# Refining a nanobody against a YwqK family antitoxin

The target is a YwqK family antitoxin from a Winogradskyella toxin-antitoxin system, possibly just one domain of it. All structures and effects described here come from prediction, not measurement, and real binding may differ.

Target sequence: MKKQLTLIVILLINLMVFGQSQDEKAPEGKIKDHKGYNDAGKLIAEGKIDEGYHKYGKWVYYHYSGVKSQEETYKNWVCVGERKRYFENGKLKEYLLYDDEGNLKECKRYYSNGQLRLESATDGQFDDWNPYFDGTVIMYHENGALMMVGQMEDKKCKGDWVYYNDDGTIKETVDKTGEYFYDD

Starting nanobody: QVQLQESGGGLVQAGGSLRLSCAASGRTDSIYEIGWFRQAPGTEREFVAAIEIPDVVMYYADSVKGRFTISIDKAKNTVYLQMNSLKPEDTAVYYCAAKLRYNTAEVYDYWGQGTQVTVSS

Numbering runs sequentially along each chain and follows no antibody scheme. The nanobody's CDR2 lies along a target strand: Met58 forms a backbone hydrogen bond with target Tyr37, Val57 and Tyr59 rest on the neighbouring surface, and Glu52 forms a salt bridge with target Lys55. Framework residues Phe37 and Phe47 meet target Tyr53, while CDR3 reaches target Tyr74, Trp77 and Trp129.

Every swap is in the nanobody. Each mutant is built from and compared with the template, the best design so far.

## Y59G and N103Y

Combining Y59G in CDR2 with N103Y in CDR3 is predicted to be very harmful. In the template, Tyr59 covers target His34, Lys35, Gly36, Ala45 and Trp59, and Asn103 hydrogen-bonds to the backbone of target Gly124. The mutant has no reliable placement. Glycine gives up an entire ring, but either swap could be responsible.

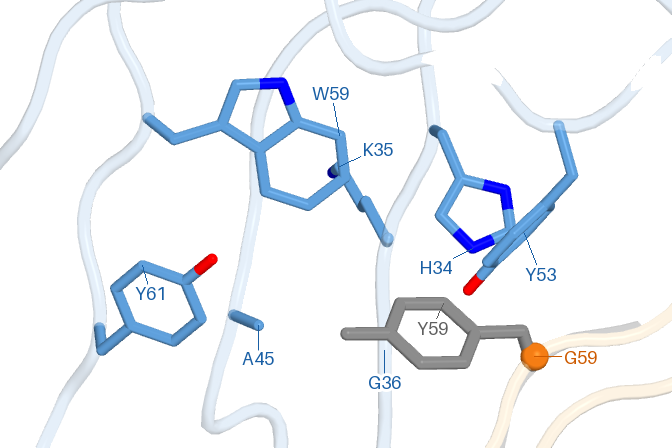
Y59G near target His34, Gly36 and Trp59, with the old side chain gray, the new one orange and target residues blue. Only one of the repeated predictions is pictured each time, with dashes for its possible hydrogen bonds; the text follows the consensus of the predictions, so the two can differ.

## Y32D

The CDR1 swap Y32D is expected to hurt badly. Tyr32 only grazes target Lys55, yet with aspartate the complex cannot be modelled with confidence. So faint a contact does not explain the result.

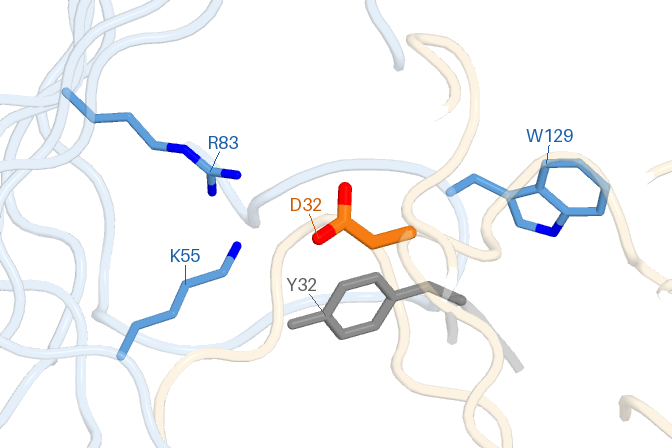
Y32D with target Lys55, Arg83 and Trp129.

## M58T

M58T, in CDR2, brings a large predicted loss. Besides pairing with target Tyr37, Met58 lies against target Asn38 and Asp39. With threonine, no dependable binding mode emerges. Its backbone could make the same bond, so the short, polar, β-branched side chain may be the poor fit.

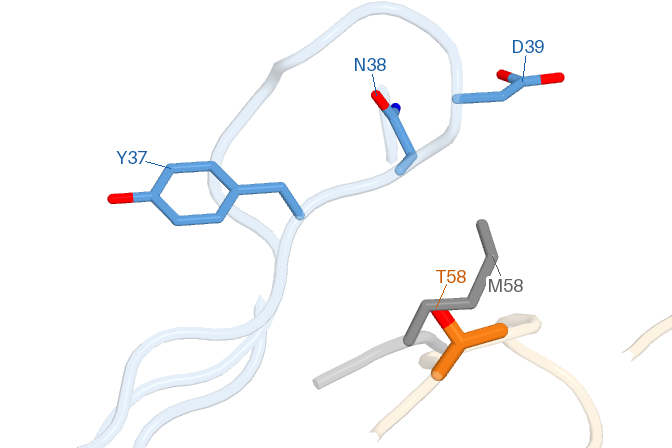
M58T beside target Tyr37, Asn38 and Asp39.

## E52Y, M58L, Y59D and A105Y

Together, E52Y, M58L, Y59D and A105Y are predicted to destabilize the complex severely, leaving its arrangement uncertain. The swaps remove the charge that pairs with target Lys55, reshape position 58, replace the Tyr59 ring with a carboxylate and add bulk where Ala105 meets target Trp77. Their effects cannot be separated.

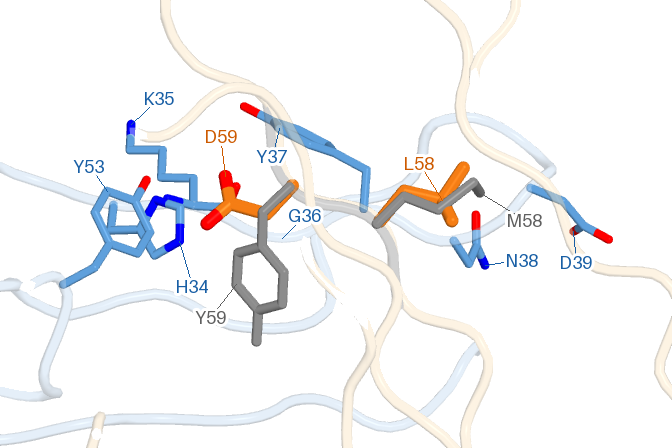
Y59D and M58L, laid onto the template's pose, near target His34 through Asp39.

## Y59T and Y102D

Pairing Y59T with Y102D is expected to hurt greatly, and the nanobody finds no clear position. Tyr102 in CDR3 has no steady target contact at this stage. Suspicion therefore leans toward Thr59, which is probably too small to span the surface from target His34 to Trp59.

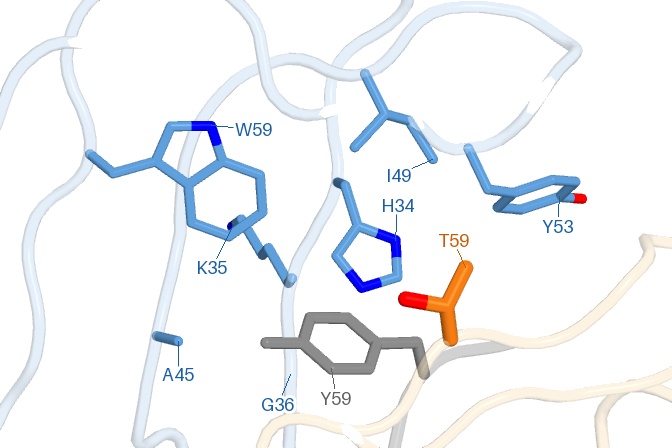
Y59T among target His34, Lys35, Gly36 and Trp59.

## Y59W

On its own, Y59W is predicted to be highly harmful. Tyrosine's fit against the target's His34–Gly36 stretch gives way to an unresolved interface. Aromatic character is evidently not enough, and the larger indole may not fit the space.

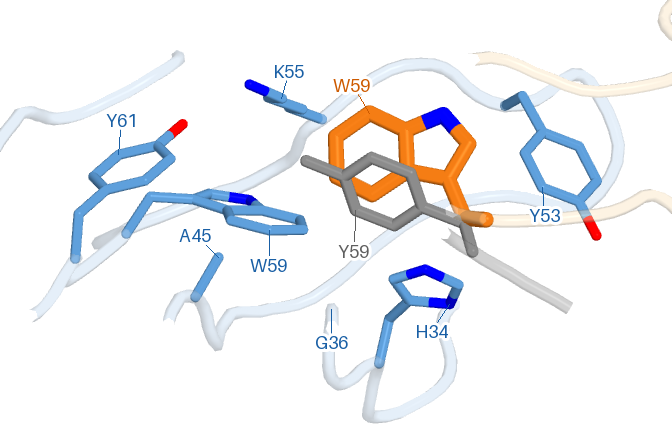
Y59W near target His34, Gly36, Ala45 and Trp59.

## Y59L, R101S, T104D and D109R

The set Y59L, R101S, T104D and D109R gives a steep predicted loss, with no trustworthy structure. Leucine lacks the flat face of Tyr59, and serine lacks the reach that lets Arg101 lie on target Trp129. Thr104 only brushes target Val78 and Asp109 has no stable contact, though their charge changes could also matter.

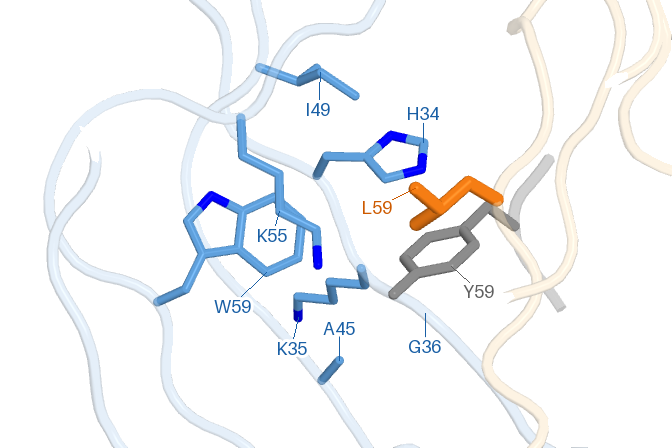
Y59L with target His34, Gly36, Ala45 and Trp59.

## T104R and E106Q

Two CDR3 swaps, T104R and E106Q, are predicted to stabilize the complex. Where threonine only skimmed target Val78, Arg104 lies against target Val78, Gly102 and Phe126, and hydrogen-bonds to target Asn103 and the backbone of target Glu101.

Gln106 gives up glutamate's hydrogen bond to target Tyr74 but still touches that ring and keeps the backbone bond to target Trp77. It also rests against target His54, Lys55 and Trp77 and bonds to the Lys55 backbone. Both new side chains offer hydrogen-bond donors, which plausibly suit the exposed carbonyls here. The credit is shared, and this mutant becomes the template.

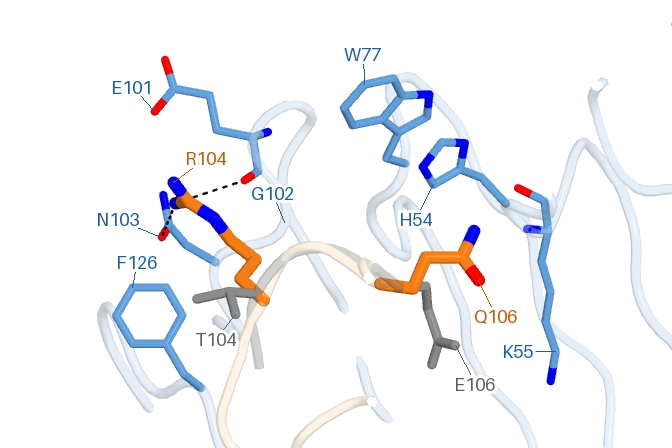
E106Q and T104R with target His54, Lys55, Trp77, Glu101, Asn103 and Phe126.

## Y59R and R104Y

Y59R with R104Y is predicted to destabilize the complex sharply, and no convincing docking remains. One swap puts a flexible, charged chain in place of the ring on target Gly36. The other removes the guanidinium group that bonds to the target's Glu101–Asn103 loop. Either could be costly.

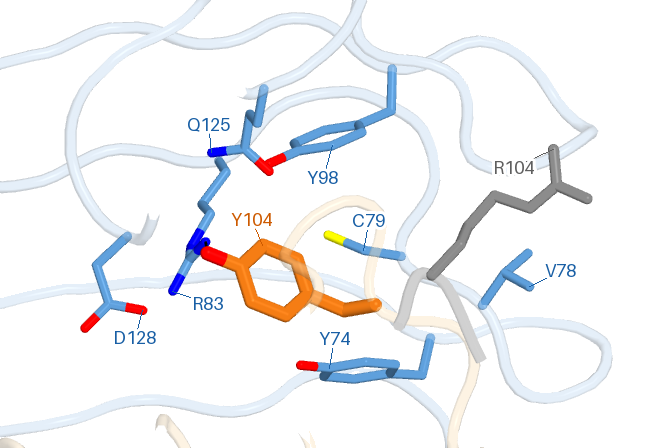
R104Y near target Tyr74, Val78 and Asp128.

## Y59S, R101N, R104Y and Y108F

Making Y59S, R101N, R104Y and Y108F together yields a large predicted loss. The nanobody shifts on the target. Ser59 hydrogen-bonds to target His34 and Tyr53 but abandons the rest of tyrosine's patch. Asn101 still touches target Trp129, without arginine's salt bridge to target Asp127, and Tyr104 retains only target Val78.

Phe108 and the nanobody's Glu33 engage target Tyr53, while Phe47, Met58 and Val107 each lose a contact. The new interactions apparently cannot replace the old ones.

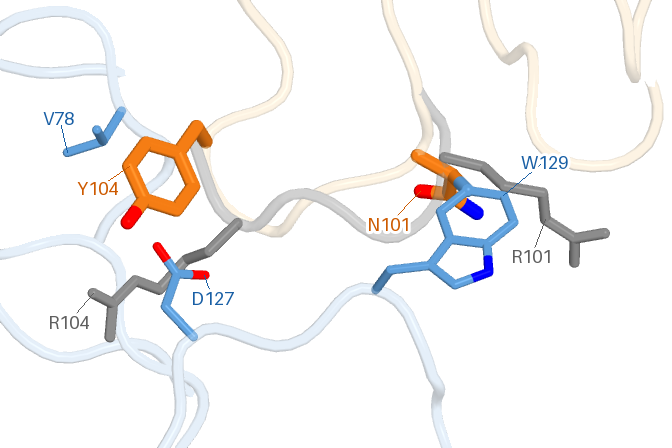
R104Y and R101N with target Val78, Asp127 and Trp129, the old binder laid onto the new pose.

## Y32N, D55H, V56D and M58L

The combination of Y32N, D55H, V56D and M58L is expected to help. Asn32 hydrogen-bonds to target Trp129, against which tyrosine rests in the template. Leu58 keeps the backbone bond to target Tyr37 and the contact with Asp39, though not Asn38. His55 just reaches target Tyr64, and Asp56, like the valine before it, hardly meets the target.

Arg104 loses target Val78, and Gln106 loses target His54 and its bond to Lys55. The new bond from Asn32 may contribute to the gain, but no swap is isolated. All four are carried forward.

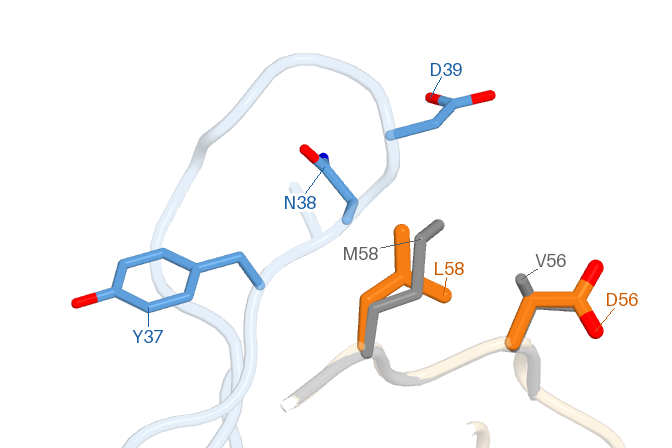
M58L and V56D beside target Tyr37, Asn38 and Asp39.

## A105R

A105R, in CDR3, is a predicted gain. Alanine makes only glancing contact with target Trp77 and Val78, whereas arginine settles against Val78, probably using the hydrocarbon part of its chain. Nearby, Arg101 gains packing against target Asp127 and Arg104 bonds to the backbone of target Gly102, suggesting a better-seated loop. The swap joins the template.

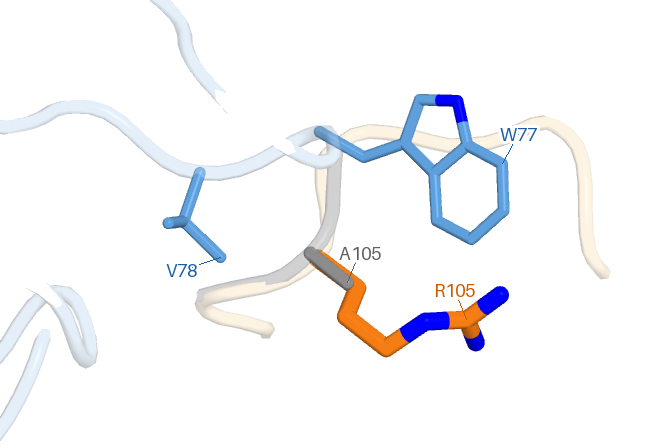
A105R next to target Trp77 and Val78.

## E52Q

E52Q is predicted to be harmless but no improvement. The salt bridge to target Lys55 becomes a hydrogen bond, so a neutral polar partner seems sufficient. Arg104 switches its backbone partner from target Gly102 to Glu101, and Arg101 loses its packing against target Asp127. The template keeps Glu52.

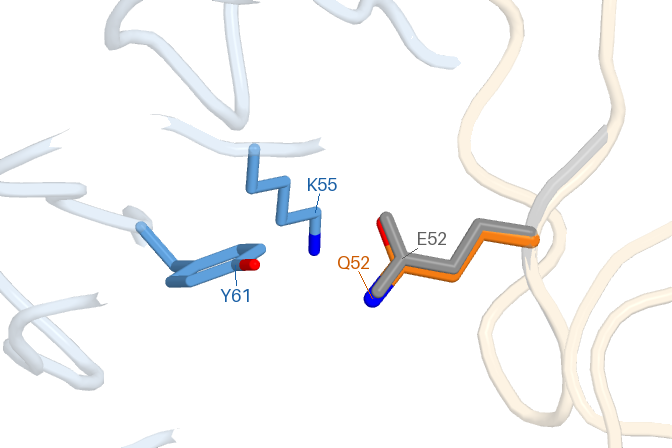
E52Q with target Lys55 and Tyr61.

## E52Y, L58D, V107S and Y108G

A mutant carrying E52Y, L58D, V107S and Y108G is expected to hurt considerably, and its placement is unreliable. Tyr52 cannot form the salt bridge, and Asp58 may repel target Asp39. The other two swaps strip away side chains that cover target His54 and, for Val107, Trp77. Any of these could contribute.

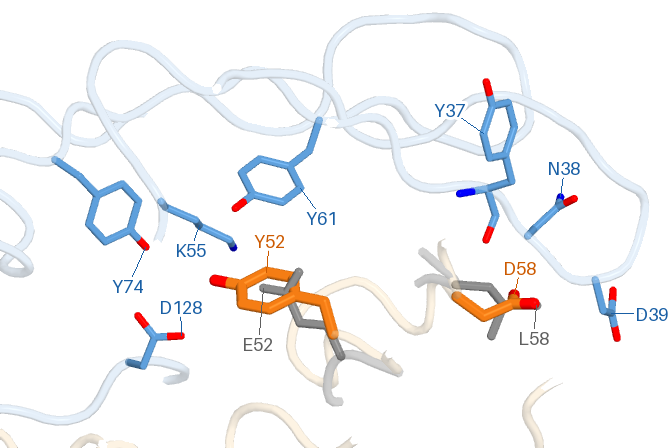
L58D and E52Y, laid onto the template's pose, near target Tyr37, Asp39 and Lys55.

## N32P, V57I, Y59F and R101Q

Introducing N32P, V57I, Y59F and R101Q is predicted to be strongly harmful. CDR2 stays seated: Ile57 adds target Ala45 and Tyr61 to valine's Gly36 and Ile44, and Phe59 keeps all of tyrosine's partners except Ala45.

Pro32, however, loses asparagine's hydrogen bonds to target Asp128 and Trp129. Gln101 loses all of arginine's contacts with the same loop, including the Asp127 salt bridge, and Tyr102 lets go of target Asp127 and Tyr132. A new bond from the nanobody's Lys99 to the target Tyr53 backbone does not compensate. Release of the loop is the likeliest cause.

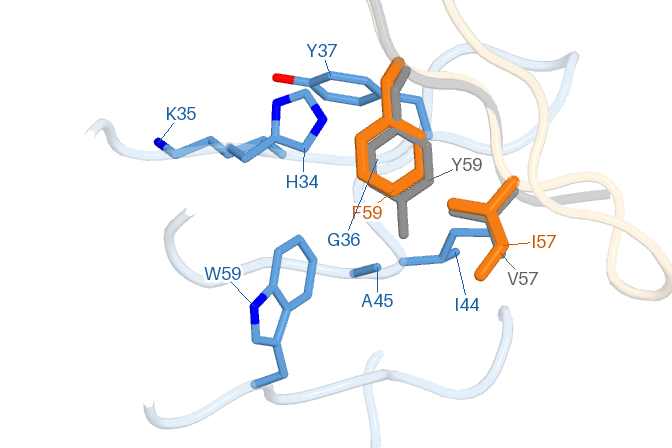
Y59F and V57I with target His34, Gly36, Ile44, Ala45 and Trp59.

## What this target wants from a binder

The best design carries Y32N, D55H, V56D, M58L, T104R, A105R and E106Q. Its interface is confidently modelled, and it is a large predicted gain over the start.

Final nanobody: QVQLQESGGGLVQAGGSLRLSCAASGRTDSINEIGWFRQAPGTEREFVAAIEIPHDVLYYADSVKGRFTISIDKAKNTVYLQMNSLKPEDTAVYYCAAKLRYNRRQVYDYWGQGTQVTVSS

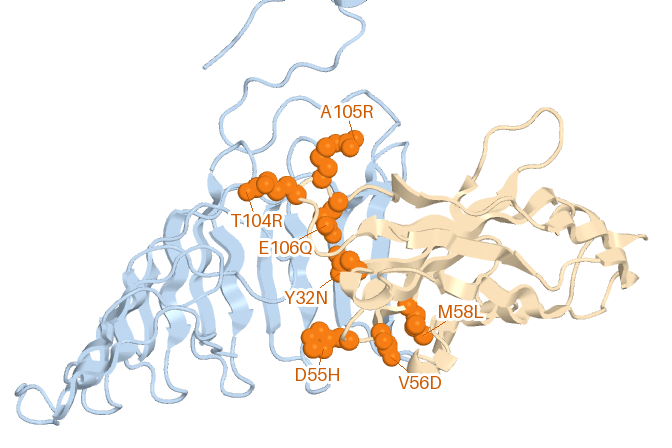
The final complex, with the target pale blue, the binder pale orange and side chains that differ from the start as orange spheres.

Along the target's His34–Tyr37 strand, the predictions favor tyrosine at binder position 59 and an unbranched or γ-branched hydrophobic residue, methionine or leucine, at 58. Every mutant that replaces Tyr59 fares much worse, although only tryptophan is tested alone. Position 52 can face target Lys55 with either glutamate or glutamine.

At the target's acidic Asp127–Trp129 loop, the favored design uses Arg101 for the salt bridge and Asn32 for hydrogen bonds. Arg104 reaches the target's Gly102 loop, Arg105 covers target Val78, and Gln106 pairs with the Trp77 backbone. Val107, Tyr108 and the framework's Phe37 and Phe47 supply hydrophobic cover around target Tyr53 and His54.

The clearest things to avoid are tryptophan at 59, threonine at 58 and aspartate at 32, where repulsion from target Asp128 is a possible cause. Mutants that give up Arg101 or Arg104 are also disfavored, though always in company with other swaps.